Student: The target is a CARD domain-containing protein from Percomorphaceae, possibly a single domain of it: MLLTVYSQFIDRVSEPVLKKLLDKLLEQHVINDQEMESVRSQQSRADKARDVIDTVRRKGSKASSLLIDALCEEDPCLFTELNLM

The starting antibody Fv, numbered sequentially along its heavy (H:) and light (L:) chains, is: VH: QVQLVQSGGEVKKPGASVKVSCKASGYTSSADILSWVRQAPGQGLEWMGWIIVKVGYTNYEQKFQGRVTMTTDTSTGTAYMELRSLTSDDTAVYYCARRLRLPYQVPTGGALGVWGQGTTVTVSS VL: DIQLTQSPDSLAVSLGERATINCKSSQSLFNSDYGKNALAWYQQKPGQPPKLLIYWASTRASGVPDRFSGSGSGTDFTLTISSLQAEDVAVYYCQQFQDRIMTFGGGTKVDIK

Here is the predicted structure of the unmutated complex.
Amino acid sequence: MLLTVYSQFIDRVSEPVLKKLLDKLLEQHVINDQEMESVRSQQSRADKARDVIDTVRRKGSKASSLLIDALCEEDPCLFTELNLM
Amino acid sequence: QVQLVQSGGEVKKPGASVKVSCKASGYTSSADILSWVRQAPGQGLEWMGWIIVKVGYTNYEQKFQGRVTMTTDTSTGTAYMELRSLTSDDTAVYYCARRLRLPYQVPTGGALGVWGQGTTVTVSS
Amino acid sequence: DIQLTQSPDSLAVSLGERATINCKSSQSLFNSDYGKNALAWYQQKPGQPPKLLIYWASTRASGVPDRFSGSGSGTDFTLTISSLQAEDVAVYYCQQFQDRIMTFGGGTKVDIK
């Protein structure tokens, strides 16, 4: 599922939304502190977005669905534009 | 398991407003994304809009833009649809319907999997 | 704005025979992100809300009997009831979802001949 929208997510997600997504993913134990620090160390927004979606995809379908839920809450416009409905 | 329970039927005069409620019940954690769909007597289904219940984000069909307001009470997960400036053409059964939910948020192409029982609104002069 | 045209408006089919309902869209319903067509079919009996039968053009919803099948792509779609039962007497609606907008077809009434 996330592979289908991979490039669009990377191209379009904003840095403020990424920060909120990271907070939710940490709270839900989808990512750990080391993975969050890895994302924060990336210099570009696109590299941060890539690190997030790659990390979540490697963790399987349940983790991916939690990212999708978080995106719906934090950027509903982008959520609908990615046809994630 | 999920049921959508709507408020009771109403009789209104032209020019008035109506507000219909829709609440999810059962073991669901939220009402998710709801569409409002109406059906005039003897007629087909007409989509009015949808709302993301948890955050209140809406998208209205152009015909109803300016006359409809969809809202939520996020503390209860209850959705509301208010239609203003009623005419006899607004006499219909009003349904709320939740998008079909599959495991792991697999998209369903906008299919509506659970429907409320309907709320009859009669507009008569 | 996408329009859905159903045909016929009504049909009568003998018990045990095939019923075929068509839905034509004014624009393609193909979703390139998912490789599927965003079309759903609903059954509505008198006094009841609609019930989802088919989504993604050909996927049966949970609990829907095997005699219901959906087919088609792009702009032309078909709902088939392979062996009509008495309880299948209803009005059937197609529904599209594209660009965050939903549209319903006008409905097809199915009766027993």

Tutor: Every structure and binding outcome here comes from computation, and none from experiment.

Student: What happens with valine in place of H:Ile33 in CDR-H1 and arginine in place of H:Tyr57 in CDR-H2?

Tutor: Predicted affinity falls sharply, so the starting design remains our template. There, H:Ile33 rests against the target's Phe79 and Met85, and H:Tyr57 covers its Pro76 and Cys77. The variant has no reliable pose. Shortening one side chain and charging the other may spoil these largely nonpolar contacts, but the two effects cannot be separated.

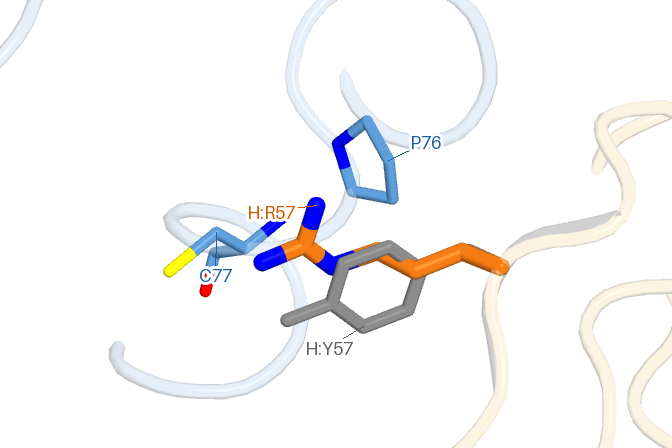
Arginine (orange) in place of H:Tyr57 (gray) near target Pro76 and Cys77 (blue), with the variant overlaid on the template's pose. These views use one predicted model apiece and draw its polar contacts as dashes; some don't hold up in repeat predictions, and the text doesn't count them.

Student: And glycine in place of H:Tyr104 in CDR-H3, with asparagine in place of L:Arg100 in CDR-L3?

Tutor: This variant scores above the template and replaces it. The tyrosine lay against target Ser61 and Lys62, whereas glycine only grazes the surface. L:Asn100 keeps the arginine's contact with target Thr80, now hydrogen bonding to its backbone. H:Arg101 also gains a salt bridge to target Asp69, perhaps because the loop settles differently.

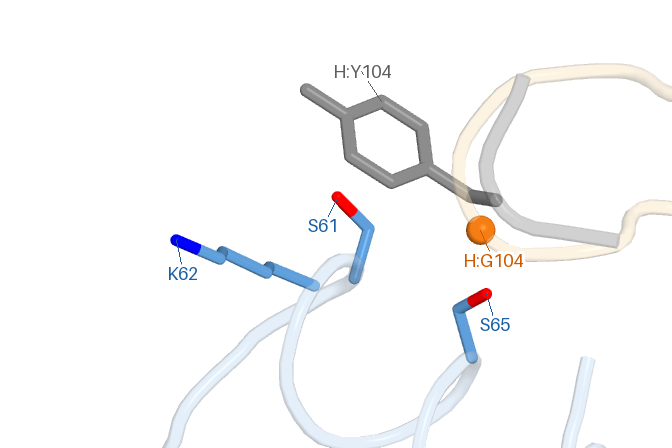
Glycine in place of H:Tyr104, with target Ser61, Lys62 and Ser65.

Student: What about arginine in place of H:Tyr57, this time with leucine in place of L:Asn100?

Tutor: The pair is predicted to bind far more weakly, and no dependable pose emerges. Leucine's side chain cannot make asparagine's hydrogen bond to the target's Thr80 backbone, and arginine replaces the ring lying on target Pro76. Either could matter.

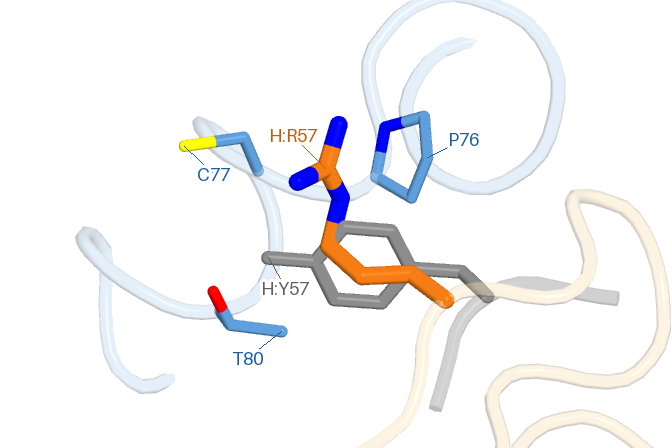
Arginine in place of H:Tyr57, overlaid on the template's pose, with target Pro76, Cys77 and Thr80.

Student: How does glutamate in place of H:Tyr57 do alone?

Tutor: It scores far below the template. Glutamate still reaches target Pro76, but L:Asn100 loses its hydrogen bond to target Thr80, and a new one from H:Ser29 to target Asp69 does not make up the difference. I infer that this patch prefers a broad aromatic face to a charged group that needs water around it.

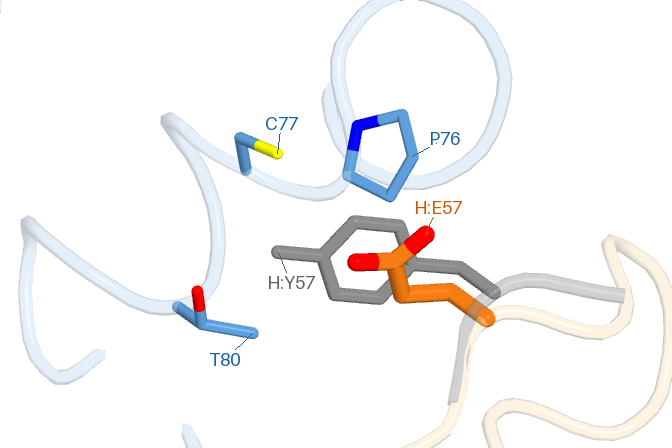
Glutamate in place of H:Tyr57, with target Pro76, Cys77 and Thr80.

Student: What does asparagine in place of L:Asp33 in CDR-L1 do?

Tutor: Predicted affinity rises, and this becomes the template. Aspartate hydrogen bonded to target Asn83. Asparagine bonds to the target's Thr4 and to the backbone of Leu82 and Asn83. Its amide can donate hydrogen bonds to backbone carbonyls, which a charged carboxylate cannot, and that plausibly explains the gain. In CDR-H3, H:Pro107 picks up target Ile68, while H:Gln105 lets go of Ser65, Ile68 and Asp69.

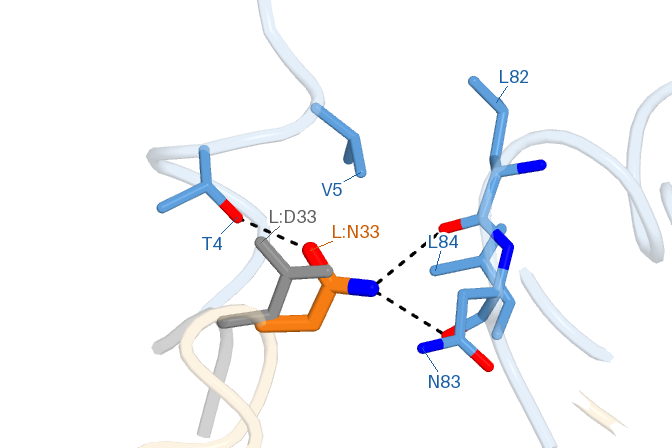
Asparagine in place of L:Asp33, with the old binder overlaid on the new pose, near target Thr4, Val5, Leu82, Asn83 and Leu84.

Student: Suppose we put tryptophan in place of H:Gly104 and tyrosine in place of L:Asp99 in CDR-L3.

Tutor: Predicted affinity is about level, so the template stays. Tryptophan leans on target Lys62, which glycine only brushed. Tyrosine, where aspartate had no lasting contact, lies against target Asn83 and makes a backbone hydrogen bond with it. Extra contact alone need not improve a design.

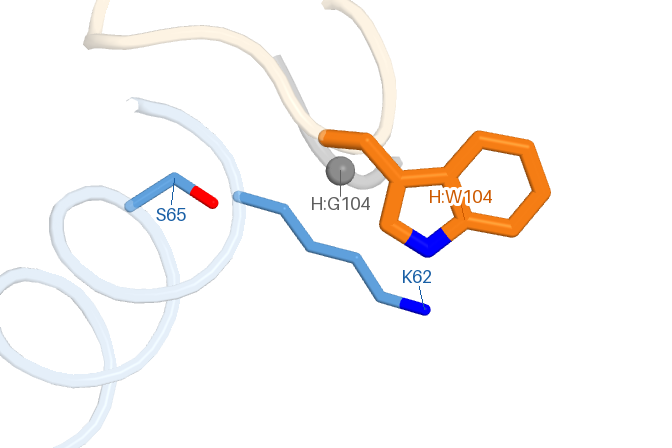
Tryptophan in place of H:Gly104, with target Lys62 and Ser65.

Student: And arginine in place of H:Ser30 with glutamate in place of H:Ile33, both in CDR-H1?

Tutor: That scores far below the template, with no trustworthy pose. Serine had a hydrogen bond to target Glu73, and isoleucine sat against target Phe79 and Met85. A carboxylate beside those greasy side chains is probably costly, though arginine's bulk could also contribute.

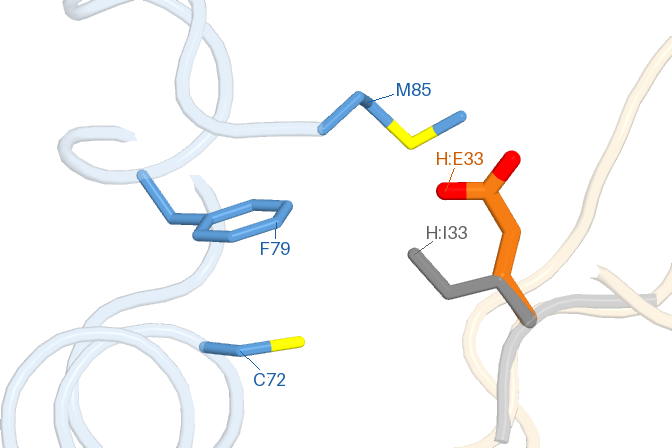
Glutamate in place of H:Ile33, overlaid on the template's pose, with target Cys72, Phe79 and Met85.

Student: What about aspartate in place of L:Ser32 and phenylalanine in place of L:Tyr34 in CDR-L1?

Tutor: The variant scores about the same as the template and is not kept. Aspartate sits more firmly against target Thr4 than serine did. Phenylalanine keeps tyrosine's contacts with target Met1, Ile68 and Leu84, but loses the hydrogen bond to the Leu84 backbone. The ring seems more important than its hydroxyl, unless aspartate is masking a loss.

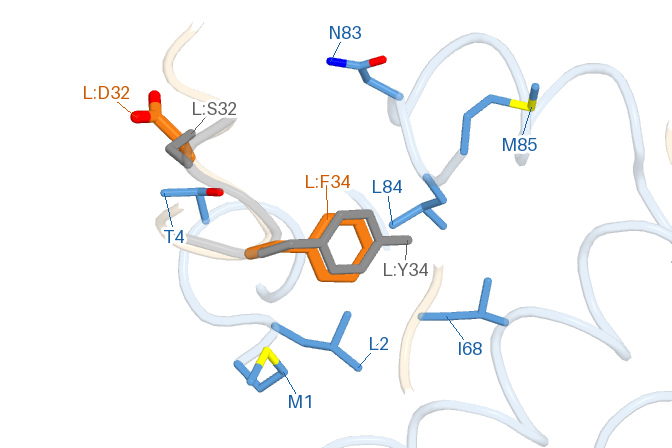
Phenylalanine in place of L:Tyr34 and aspartate in place of L:Ser32, with target Met1, Thr4, Ile68, Asn83 and Leu84.

Student: How about lysine in place of H:Arg101 in CDR-H3 and glutamine in place of L:Asp99?

Tutor: Predicted affinity falls. Lysine retains the charge but not arginine's salt bridge to target Asp69, perhaps lacking the reach of the broad guanidinium group. Neither residue at L:99 holds a steady contact. L:Asn33 also loses its bonds to target Thr4 and Asn83, so the change extends beyond the mutated sites.

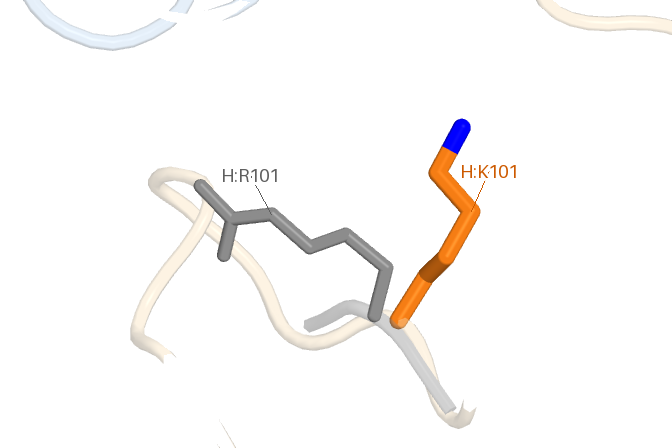
Lysine in place of H:Arg101, with the old binder overlaid on the new pose and no target residue near enough to draw.

Student: What comes of asparagine in place of H:Tyr57 and tyrosine in place of L:Asn100?

Tutor: They bring a large fall in predicted affinity. H:Asn57 touches target Pro76 but no longer Cys77. L:Tyr100 stays against target Thr80 and gains a backbone hydrogen bond with Asn83, yet gives up the bond to the Thr80 backbone. The lost ring at H:57 is a likely contributor, though it is not isolated here.

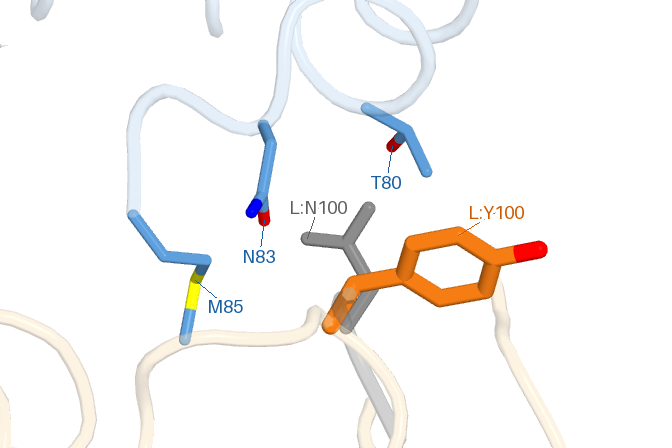
Tyrosine in place of L:Asn100, with target Thr80, Asn83 and Met85.

Student: And histidine in place of H:Gln105 in CDR-H3, by itself?

Tutor: It is predicted to bind more weakly. Glutamine only skimmed target Ser65, while histidine presses against Ser65 and Asp69 and hydrogen bonds to the latter. However, H:Ala31 loses target Asp69, H:Ile52 loses Pro76, and H:Pro107 trades Ile68 for Met1 and Leu84. Fitting the ring in may shift the neighboring loops unfavorably.

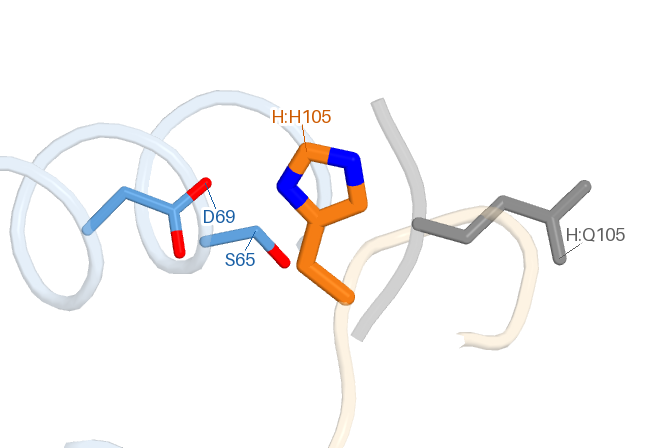
Histidine in place of H:Gln105, with target Ser65 and Asp69.

Student: What does alanine in place of H:Gly104 give?

Tutor: It scores below the template. Alanine settles on target Ser61, where glycine was only grazing Lys62 and Ser65. H:Gln105 regains its hold on the target, but H:Tyr57 loses Cys77, H:Pro107 loses Ile68, and L:Asn33 loses its bond to Thr4. Glycine's backbone freedom may help here. Simple crowding is an unlikely explanation, since the variant with tryptophan held level.

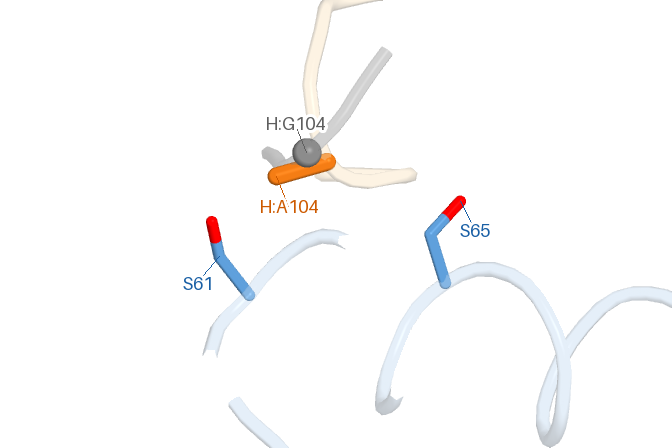
Alanine in place of H:Gly104, with the old binder overlaid on the new pose, near target Ser61 and Ser65.

Student: What about glycine in place of H:Gln105 and glutamine in place of L:Asn31 in CDR-L1?

Tutor: This variant is predicted to bind more tightly and takes over as the template. Glycine lies lightly along target Met1, Ser65, Ile68 and Leu84, and the longer L:Gln31 rests on target Asn83, which asparagine scarcely reached. H:Arg99 gains a salt bridge to target Asp69 and H:Ile33 reaches Cys72, although L:Asn33 loses its bonds to Thr4 and Asn83. A more pliable CDR-H3 and a longer reach from CDR-L1 could each help.

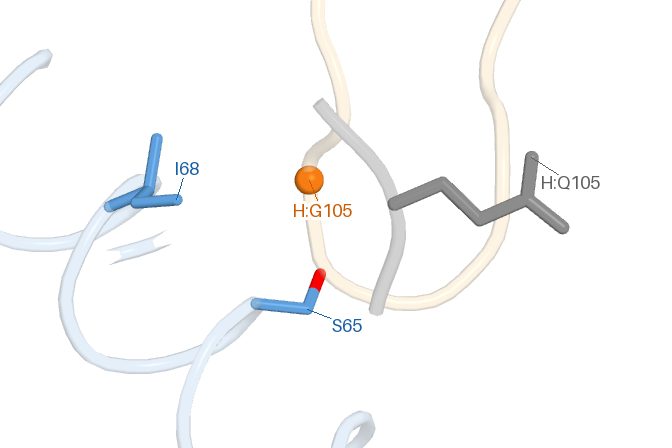
Glycine in place of H:Gln105, with the old binder overlaid on the new pose, near target Ser65 and Ile68.

Student: And asparagine in place of H:Tyr57 with threonine in place of H:Arg101?

Tutor: Predicted affinity falls. Asparagine still touches target Pro76, though it has less surface to offer than tyrosine. The short, neutral threonine cannot keep the salt bridge to target Asp69, and H:Arg99 loses its bridge too. Either the missing ring or the missing charge pairing could be responsible.

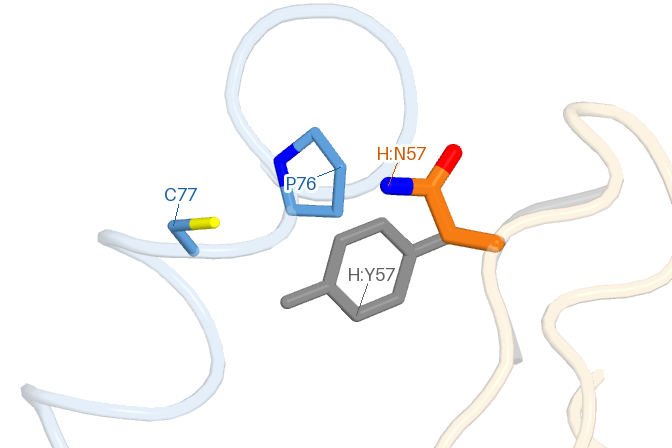
Asparagine in place of H:Tyr57, with target Pro76 and Cys77.

Student: Take arginine in place of H:Ser30, leucine in place of H:Ile52 in CDR-H2, proline in place of H:Gly105 and isoleucine in place of H:Pro107. How does that fare?

Tutor: Far below the template in the predictions. Leucine adds target Phe79, isoleucine adds Met85, and proline rests on Met1, Ser61 and Ser64. But H:Arg30 gives up serine's hydrogen bond to target Glu73 and hardly reaches Asp69, while H:Arg99 loses its salt bridge and L:Gln31 leaves Asn83. Moving a rigid proline within CDR-H3 may also strain the loop. No single mutation can be blamed.

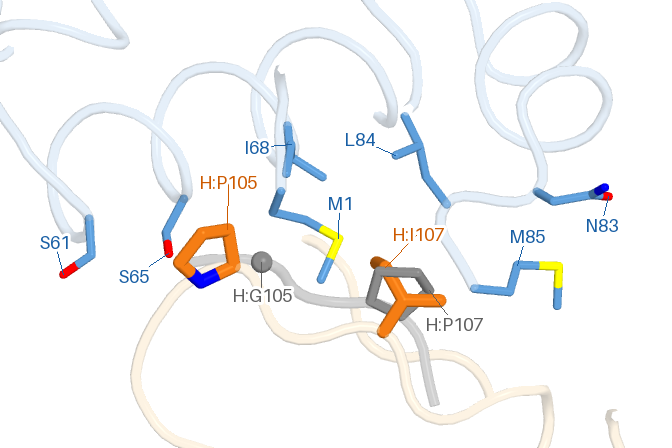
Isoleucine in place of H:Pro107 and proline in place of H:Gly105, with target Met1, Ser61, Ser65, Ile68, Leu84 and Met85.

Student: What about threonine in place of H:Ile33, lysine in place of H:Thr58 in CDR-H2, histidine in place of H:Arg99 and phenylalanine in place of L:Tyr34?

Tutor: Predicted affinity rises, making this the template. H:Thr33 keeps only target Met85, while H:Ala31 takes over Phe79 and H:Ser30 settles against Asp69 and Glu73. Position H:58 has no steady contact before or after. H:His99 just brushes target Met85, and the salt bridges to Asp69 disappear, including that of H:Arg101. L:Phe34 stays on target Met1, Thr4 and Asn83 without tyrosine's hydrogen bonds. CDR-H1 may sit more snugly, but the contacts do not clearly explain the gain.

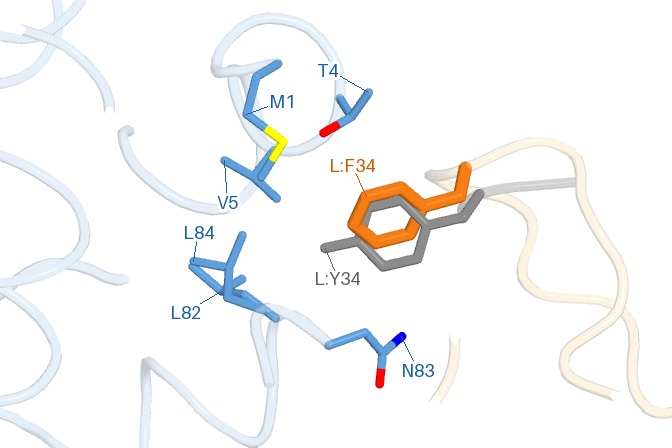
Phenylalanine in place of L:Tyr34, with target Met1, Thr4, Val5, Leu82, Asn83 and Leu84.

Student: And leucine in place of H:Ala31, methionine in place of H:Tyr57, tryptophan in place of L:Asn33 and histidine in place of L:Phe34?

Tutor: The combination is predicted to bind more weakly. Leucine adds target Ile68 and Asp69, and methionine touches the same residues as tyrosine. Tryptophan lies on target Gln8 and Leu82 and makes a backbone hydrogen bond with Thr4. Histidine bonds to the target's Leu82 and Asn83 backbone but leaves Met1 and Thr4. Meanwhile H:Ser29 and H:Ser30 lose target Asp69, and H:Thr33 loses Met85, so the larger residue at H:31 may be displacing its neighbors.

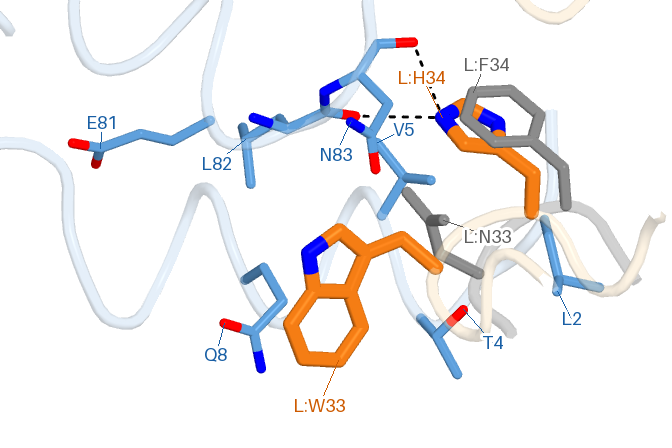
Histidine in place of L:Phe34 and tryptophan in place of L:Asn33, with target Thr4, Val5, Gln8, Leu82 and Asn83.

Student: What happens with glutamine in place of H:Arg101 and tyrosine in place of L:Phe34?

Tutor: This scores below the template. Glutamine keeps the hydrogen bond that arginine now makes to the target's Leu84 backbone, and tyrosine regains its bonds to the Leu82 and Asn83 backbone. The contacts leave the fall unexplained, although losing a positive charge near an acidic target surface may play a part.

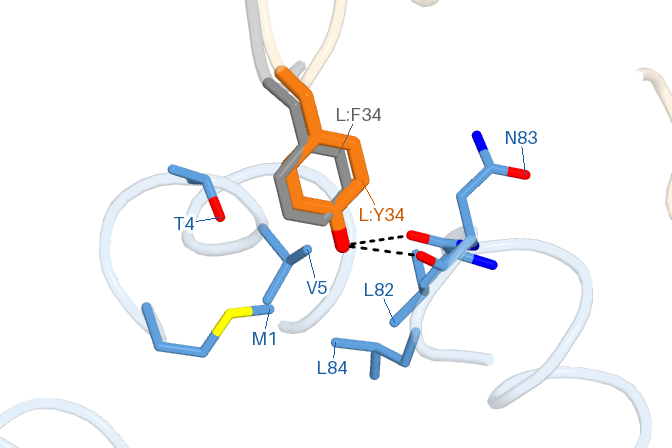
Tyrosine in place of L:Phe34, with target Met1, Thr4, Val5, Leu82, Asn83 and Leu84.

Student: Which design comes out best overall?

Tutor: The current template, which is predicted to bind far more tightly than the start and has a confidently modelled interface. It carries H:Thr33, H:Lys58, H:His99, H:Gly104, H:Gly105, L:Gln31, L:Asn33, L:Phe34 and L:Asn100: VH: QVQLVQSGGEVKKPGASVKVSCKASGYTSSADTLSWVRQAPGQGLEWMGWIIVKVGYKNYEQKFQGRVTMTTDTSTGTAYMELRSLTSDDTAVYYCARHLRLPGGVPTGGALGVWGQGTTVTVSS VL: DIQLTQSPDSLAVSLGERATINCKSSQSLFQSNFGKNALAWYQQKPGQPPKLLIYWASTRASGVPDRFSGSGSGTDFTLTISSLQAEDVAVYYCQQFQDNIMTFGGGTKVDIK

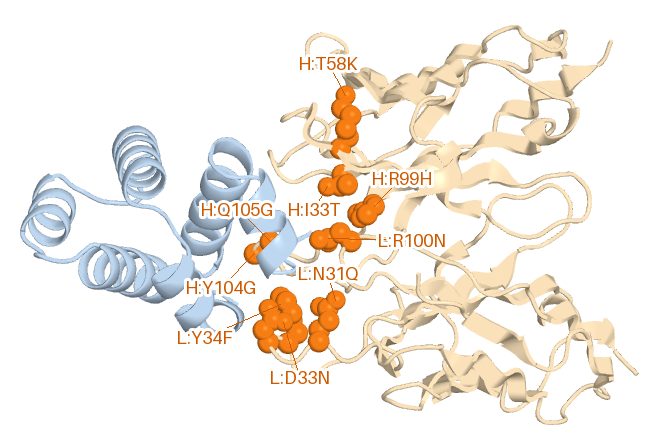
The final complex, with the target in pale blue, the binder in pale orange and side chains that differ from the start as orange spheres.

Student: So what does this target want from a binder?

Tutor: The predictions favor nonpolar cover for the target's Cys72, Pro76, Phe79, Thr80 and Met85, supplied by H:Ala31, H:Trp50, H:Ile52, H:Val55, H:Tyr57 and L:Phe97. Target Met1 takes H:Val106, H:Pro107 and the ring of L:Phe34. Around these, neutral polar side chains do well: H:Ser29 and H:Ser30 at target Asp69 and Glu73, L:Gln31 at Asn83, and L:Asn33 and L:Asn100 at the backbone of Leu82 and Thr80. Glycines at H:104 and H:105 and arginine at H:101 are favored too, though mostly on evidence from combined mutations.

The predictions argue against replacing H:Tyr57, since every variant that does so scores lower. They also disfavor aspartate at L:33, alanine at H:104 and histidine at H:105, and, less certainly, arginine at H:30, glutamate at H:33 and bulky nonpolar or aromatic residues at L:100. Above all, they favor mutations that suit the neighboring loops, because a new contact often costs others nearby.